The target is Spherulation-specific family 4, from Pleosporales.

Target sequence: MALSVILPLYVYPSVGAWEPLFEMAASYPRVQFTAVVNPHSGPGVDPLPDATYQLSIERLNSLENVRTIGYVATTWCAKNMSSALDEVALYAGWASKAPSLAMSGIFFDETPTHYTTEYASYLQTLSEAVRSSPGLMDGYVGKKFSCSVISHALCVLEGRSR

Starting binder, a 66-residue minibinder: MKKIIEVPFEKDDPNLSPKERKELNAKTLKKVLEDNGVKVSDEFISFLVDVFGDEGPVTIVVETDQ

Modelled complex:
């Protein structure tokens, strides 16, 4: 039996703040931890997060049973597509700056719970950008379970990018 | 095979202290995991509750070996 969890790691990595995750990942090597990294309700505007985030992400990515994914809010598909794609590209660019900072994929938040063709097209475009980005190591797309639109477009909550 | 589970953490009840909310959410999480054949320590349960805090619902993927 295998357990996998998606963790909203929405706290600044001040001294000790991420240590419980490091300890649990070490104690439960058969559990897969997917940590959602959210420096600024998104990647922020700078090419990299601050130095404290960088060191802490590097430590997370050094663990065999931990992967990191970047937080992007879609505002129920109202966020301008080019703005959402820019955020995806910022996370993907972390890998170019430092391989130890590479994200495995993206977690899309604030996604609709019901289907329209417009929502599906919007989310499919974002999902394809994630899957095709070399800077996002696994092309992983995470979502809240209540978003049926992503299920139709992606067939992926975890591991389906194989 | 993968089974995806949403765990309905309590986050808005004004009658619960933070401690009471954590205890309730730990009980809920433990029951959901046990109902799906997952056995983990109470320490691991507490860690998940602490990390998720008020961010529910919690996403868990269970992959059975069969």
């Amino acid at each position: 039996m295998a357990l996998s969890v998606i963790l909203p790691l929405y706290v600044y990595p001040s001294v000790g703040a991420w240590e419980p995750l490091f300890e649990m990942a070490a104690s439960y090597p058969r559990v897969q931890f997917t940590a959602v990294v959210n420096p600024h309700s998104g990647p922020g505007v700078d090419p990299l997060p601050d130095a404290t985030y960088q060191l802490s992400i590097e430590r997370l990515n050094s663990l065999e049973n931990v992967r990191t994914i970047g937080y992007v809010a879609t505002t129920w598909c109202a966020k301008n597509m080019s703005s959402a794609l820019d955020e995806v590209a910022l996370y993907a660019g972390w890998a170019s700056k430092a391989p130890s900072l590479a994200m495995s994929g993206i977690f899309f938040d604030e996604t609709p719970t019901h289907y329209t063709t417009e929502y599906a097209s919007y989310l499919q475009t974002l999902s394809e950008a994630v899957r095709s980005s070399p800077g996002l190591m696994d092309g992983y797309v995470g979502k809240k379970f209540s978003c049926s639109v992503i299920s139709h477009a992606l067939c992926v909550l975890e591991g389906r990018s194989r | 095979m993968k089974k995806i589970i949403e765990v309905p953490f309590e986050k808005d009840d004004p009658n619960l202290s933070p401690k009471e909310r954590k205890e309730l959410n730990a009980k809920t999480l433990k029951k959901v995991l046990e109902d799906n054949g997952v056995k983990v320590s109470d320490e691991f349960i507490s860690f998940l509750v602490d990390v998720f805090g008020d961010e529910g619902p919690v996403t868990i993927v269970v992959e059975t070996d069969q």

All structures and binding effects here are computed estimates, untested by experiment.

## Mutant 1: F44D

F44, on the binder's second helix, rests against target L3, Y28 and F33. Is the F44D version a better binder than the starting design, our baseline?

Prediction: No, a far poorer one. The model cannot place it on the target with confidence, probably because a charged carboxylate suits this greasy patch badly.

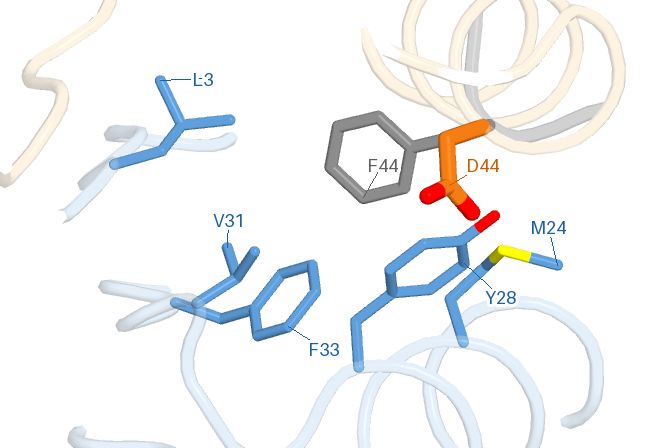
F44D overlaid on the earlier pose near target L3, Y28 and F33, with the old side chain gray, the new orange and target residues blue. Throughout, dashed lines are the polar contacts of just the one model drawn; only those that persist from model to model count as bonds in the text.

## Mutant 2: F44L+T59Y+T64P

Alongside F44, this changes T59, which sits on the binder's second strand, pairs backbones with target I6 and touches I6 and F145. Loop residue T64 has no lasting contact. Is F44L+T59Y+T64P expected to increase affinity?

Prediction: Yes, and it becomes the baseline. L44 meets target M24 and Y28, hydrogen-bonding to Y28 through its backbone. Y59 keeps the pairing and lies against I6 and F107, while P64 stays free. Better hydrophobic fit is plausible, but no single change can take the credit.

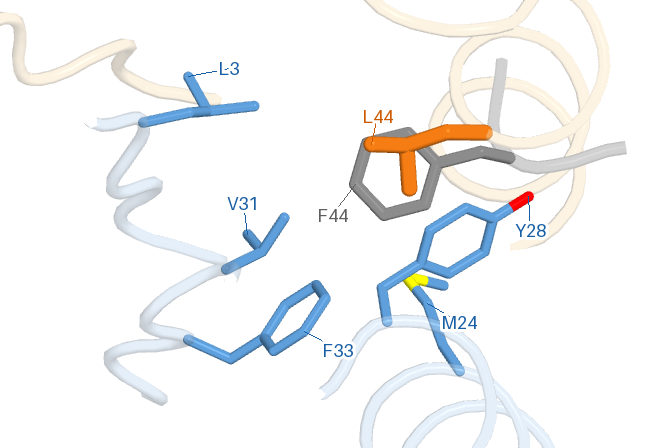
F44L near target L3, M24, Y28 and F33.

## Mutant 3: L44Y+F52V

Binder L44 touches target M24 and Y28, and F52, on the same helix, covers L7, P8 and L9. What should L44Y+F52V do to binding strength?

Prediction: Probably weaken it. The binder shifts, Y44 only grazes target E23, and V52 keeps just P8. Both positions seem to lose hydrophobic coverage.

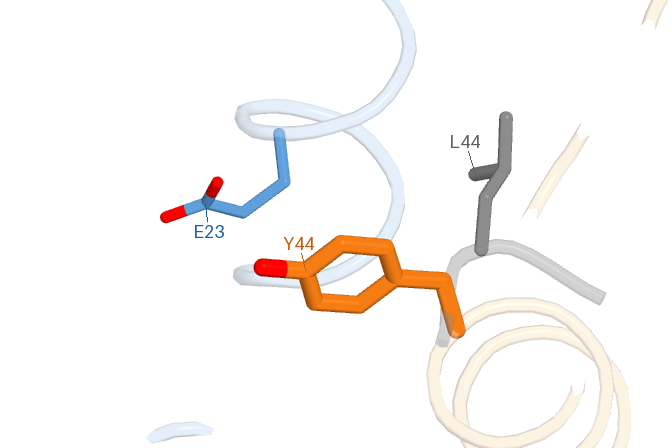
L44Y near target E23, with the old binder overlaid on the new pose.

## Mutant 4: V58I

V58, on the binder's second strand, touches target L7. Could V58I cost the binder some grip?

Prediction: No, the grip tightens, and V58I joins the baseline. I58 still touches L7, and binder K2 gains contact with target E158. The extra carbon probably fills space better while keeping the branched shape that strands favor.

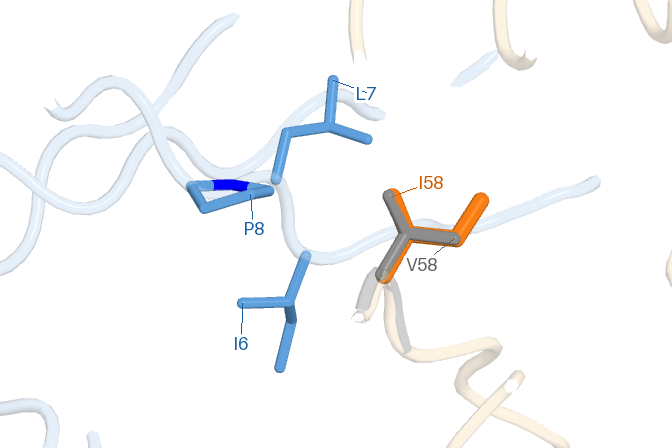
V58I near target I6, L7 and P8.

## Mutant 5: E6N+E55N

E6, on the binder's first strand, has no lasting contact, and E55, on its second helix, brushes target P8, Y10 and V11. Would you expect E6N+E55N to loosen the hold?

Prediction: Yes, greatly. N6 stays free and N55 meets P8, but the binder moves and its V38 and V40 leave target L3. Removing two negative charges may matter, though the local contacts explain little.

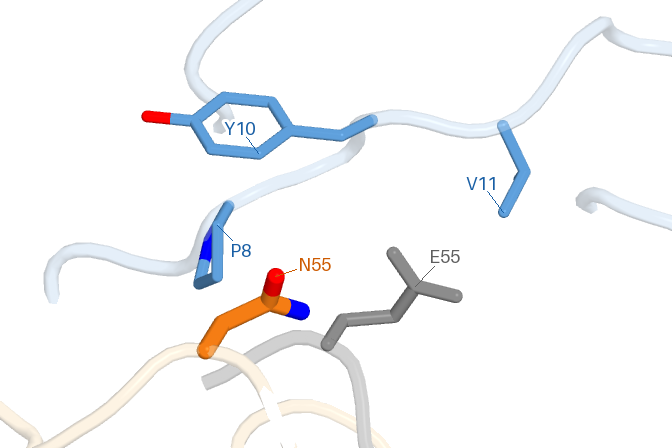
E55N near target P8, Y10 and V11.

## Mutant 6: I4V+F47L+F52L

Binder I4, on the first strand, touches target G142. On the second helix, F47 meets target E23 and M24, and F52 meets L7 and P8. True or false: I4V+F47L+F52L would favor binding.

Prediction: False, it would disfavor binding. Both leucines keep the same partners, but V4 loses contact, and binder V38 and V40 leave target L3. Three smaller side chains probably fill the interface less well.

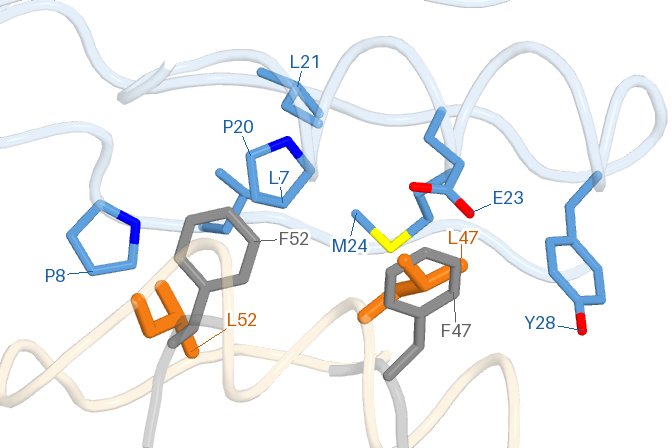
F47L and F52L near target L7, P8, E23 and M24.

## Mutant 7: P57F

P57, in the loop before the binder's second strand, skims target P8. Does P57F make a better binder than the baseline?

Prediction: No, a poorer one. F57 settles against P8, but binder V40, L48 and V51 lose contacts with target L3, L7 and M24, respectively. Proline's rigidity may help position the neighboring helix and strand.

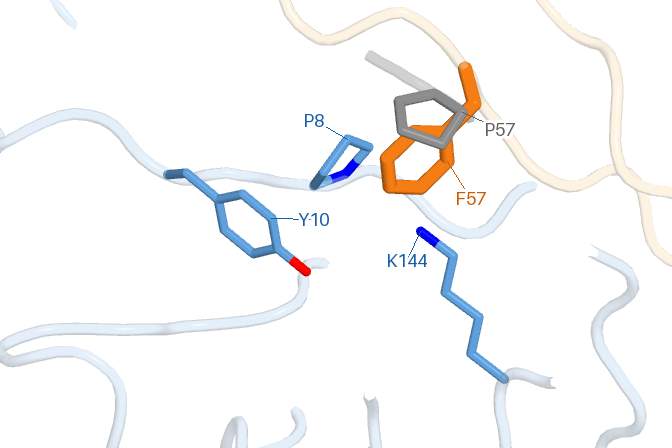
P57F near target P8, Y10 and K144.

## Mutant 8: N36H+L44S+F47L

N36, on the binder's first helix, brushes target M1, while L44 and F47 together cover target E23, M24 and Y28. Should N36H+L44S+F47L raise affinity?

Prediction: No, a large drop is expected, and no reliable pose emerges. As with F44D, a small polar residue at 44 probably strips away hydrophobic contact, though the other changes may contribute.

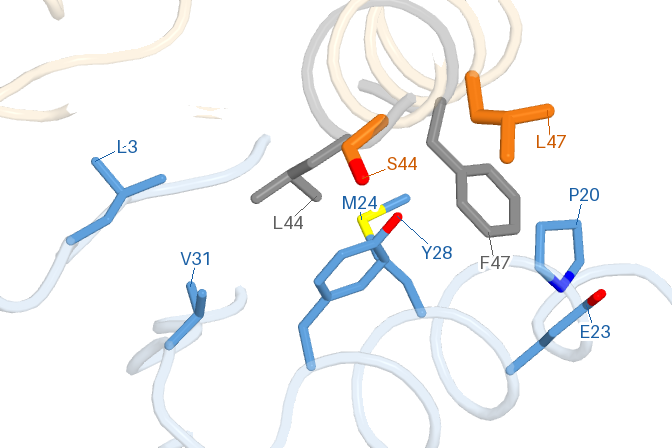
F47L and L44S overlaid on the earlier pose near target E23, M24 and Y28.

## Mutant 9: E6N+Y59T+V61I

Binder E6 has no steady partner. Y59 touches target I6 and F107, and V61, on the same strand, pairs backbones with target S4 and touches S4 and I6. How might E6N+Y59T+V61I affect binding?

Prediction: Probably weaken it greatly. N6 stays free, I61 keeps valine's partners and the backbone pairing survives, but T59 no longer reaches F107. Losing that aromatic contact may be part of the cost.

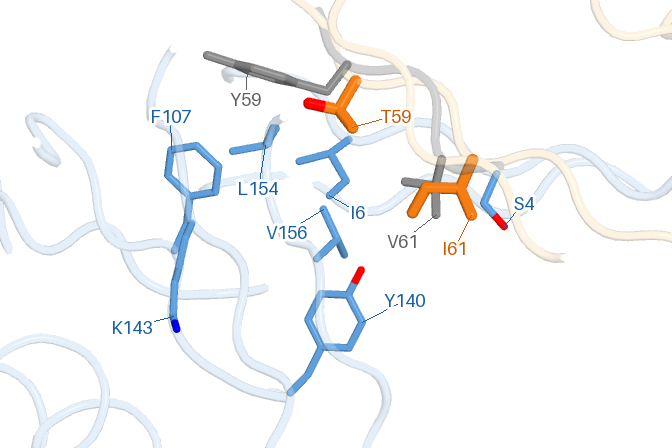
Y59T and V61I near target S4, I6 and F107.

## Mutant 10: K19A+E63D

Neither K19, on the binder's first helix, nor E63, in the loop after its second strand, steadily touches the target. Could K19A+E63D weaken the grip?

Prediction: No, it tightens greatly, making this the baseline. A19 stays free and D63 just grazes target M1. Binder I58 gains target V5 and Y59 gains K143, while L44 loses its hydrogen bond to Y28. The strand may sit better, but the changed residues' own contacts do not explain the gain.

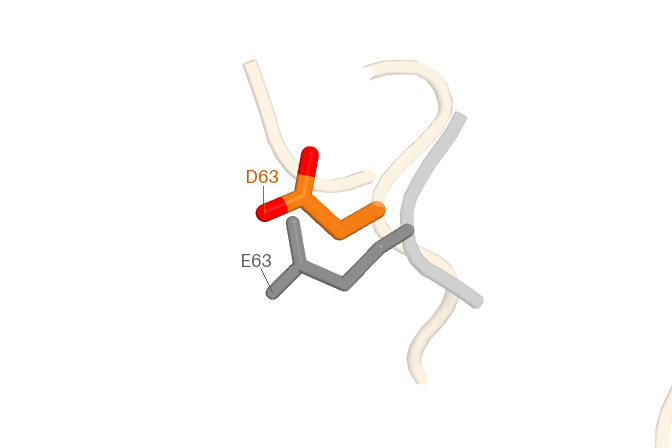
E63D, with no target residue close enough to draw.

## Mutant 11: S41G+E43D+E55N

Binder S41, in a loop, and E43, on the helix that follows, both skim target Y28. E55 brushes target P8, Y10 and V11. Would S41G+E43D+E55N loosen the hold?

Prediction: Yes, greatly. G41 and D43 both hydrogen-bond to Y28, and D43 also meets M24, but N55 loses contact. The binder shifts, pulling its I4 off target I6 and G142, and V40 off L3. The new bonds apparently cannot repay the lost packing.

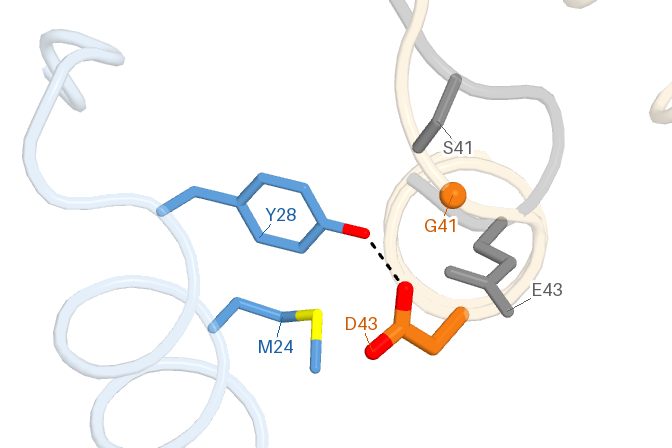
E43D and S41G near target M24 and Y28.

## Mutant 12: P57F+V61I

Binder P57 skims target P8, and V61 lies against target S4 and I6. True or false: P57F+V61I would favor binding.

Prediction: False, it would strongly disfavor it. F57 meets P8 and I61 keeps its partners, but binder I58 loses target V5 and Y59 trades K143 for K144. P57F alone cost less on an earlier baseline, so extra bulk at 61 may add to the damage.

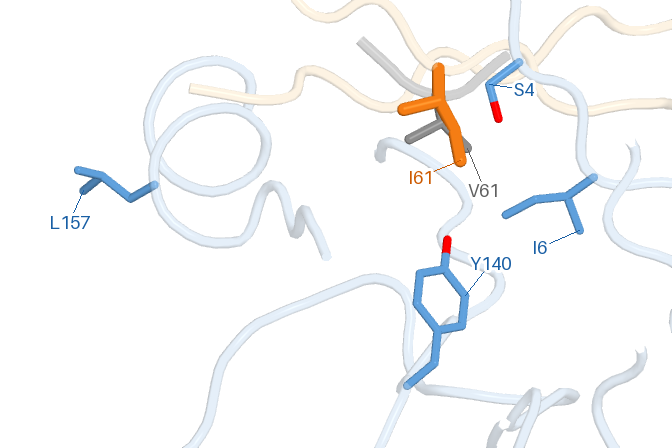
V61I near target S4, I6, Y140 and L157.

## Mutant 13: E43D+I60P

Binder E43 brushes target Y28, and I60, midway along the pairing strand, touches target L3 and V5. Is the E43D+I60P version a better binder?

Prediction: No, a far poorer one. D43 hydrogen-bonds to Y28, but the binder shifts and P60 meets I6 instead of L3 and V5. Proline lacks a backbone NH and likely distorts the strand.

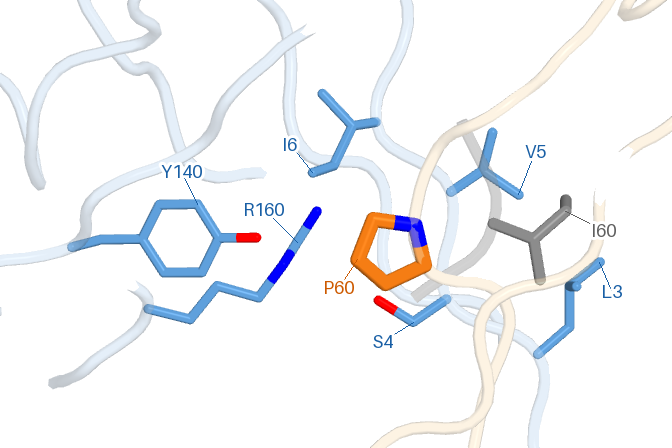
I60P near target L3, S4, V5 and I6.

## Mutant 14: E55N+P57F+V61I

Binder E55 and P57 both graze target P8, and V61 rests on target S4 and I6. Is E55N+P57F+V61I expected to improve affinity?

Prediction: No, a steep decrease is expected. N55 hydrogen-bonds to P8's backbone, F57 lies against P8 and I61 keeps its partners. Yet the binder moves, and its I58 and Y59 lose target V5 and K143, suggesting a less well seated strand.

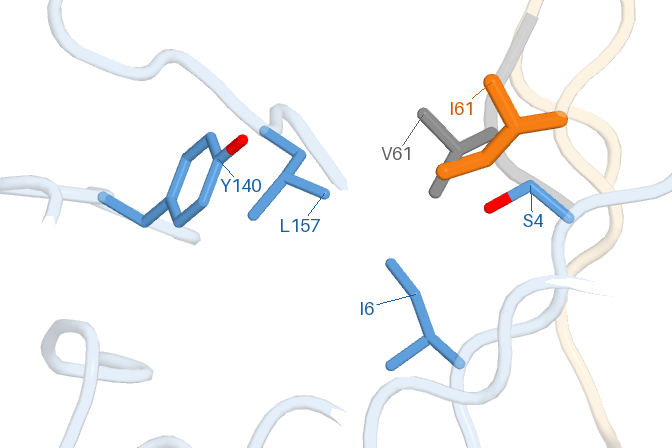
V61I beside target S4, I6, Y140 and L157.

## Mutant 15: E43D+E55N+V61I

Binder E43 skims target Y28, E55 skims P8, Y10 and V11, and V61 contacts S4 and I6. What would E43D+E55N+V61I do to binding?

Prediction: Probably weaken it. All three keep their contacts, and binder E6 gains a salt bridge to target K144. However, binder I4 loses target G142 and I58 loses V5, so subtle repacking may be responsible.

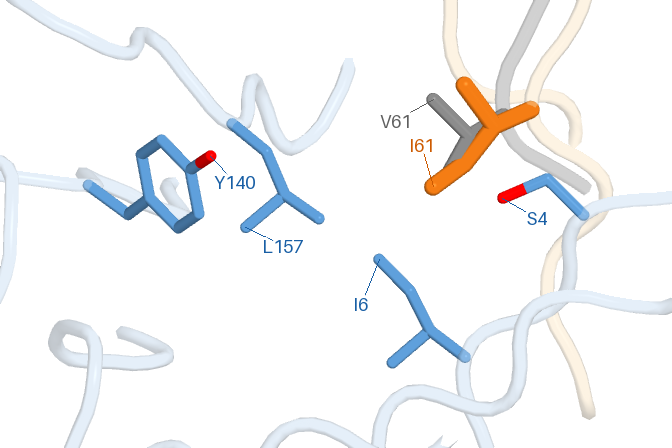
V61I with target S4, I6, Y140 and L157.

## Mutant 16: I4V+E6N+P57F

Binder I4 touches target I6 and G142, while E6 grazes K143 and P57 grazes P8. Could I4V+E6N+P57F cost some grip?

Prediction: Yes, the grip loosens. V4 moves to target C155 and L157, N6 brushes A153, and F57 meets P8 and K144. New hydrogen bonds to target Y28 apparently fail to offset the lost contacts with L3, V5 and K143.

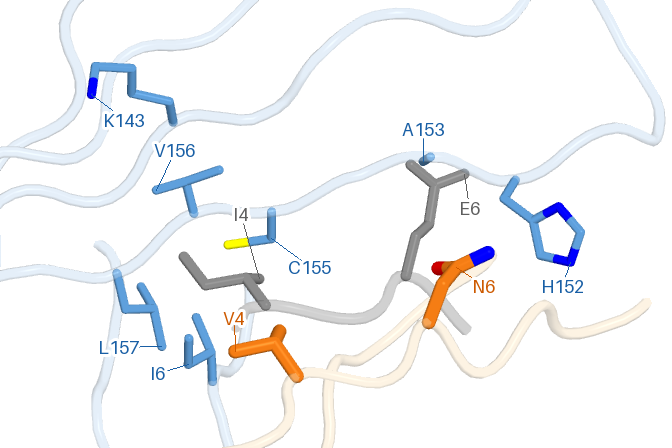
I4V and E6N near target I6, K143, A153, C155 and L157.

## What this target wants

The best design is mutant 10, carrying K19A+F44L+V58I+T59Y+E63D+T64P. It is predicted to bind far better than the start, with a confidently modeled interface.

Final sequence: MKKIIEVPFEKDDPNLSPAERKELNAKTLKKVLEDNGVKVSDELISFLVDVFGDEGPIYIVVDPDQ

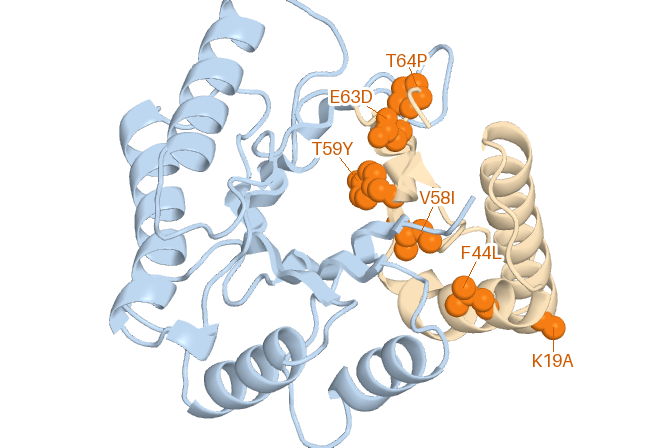
The final complex, with the target pale blue, the binder pale orange and side chains changed from the start as orange spheres.

The predictions favor a binder strand that pairs with target S4 and I6 through the backbones of V61 and Y59. It does best with isoleucines at 58 and 60 against target L3, V5 and L7, a tyrosine at 59 reaching F107 and K143, and a compact valine at 61.

Beside it, they favor a hydrophobic helix face: binder L44, F47, L48, V51 and F52 cover target L7, P8, P20, M24 and Y28. Binder V38 and V40 hold target L3, and I4 meets I6 and G142. Keep the K19A+E63D pair too, although its predicted benefit seems indirect.

Avoid small polar or charged residues at 44, phenylalanine in place of P57, and proline within the pairing strand. E6N, E43D, E55N and V61I appear only in mutants predicted to bind worse, though none is tested alone. Extra hydrogen bonds to target Y28 repeatedly accompany weaker predicted binding, so preserving the hydrophobic packing looks like the better bet.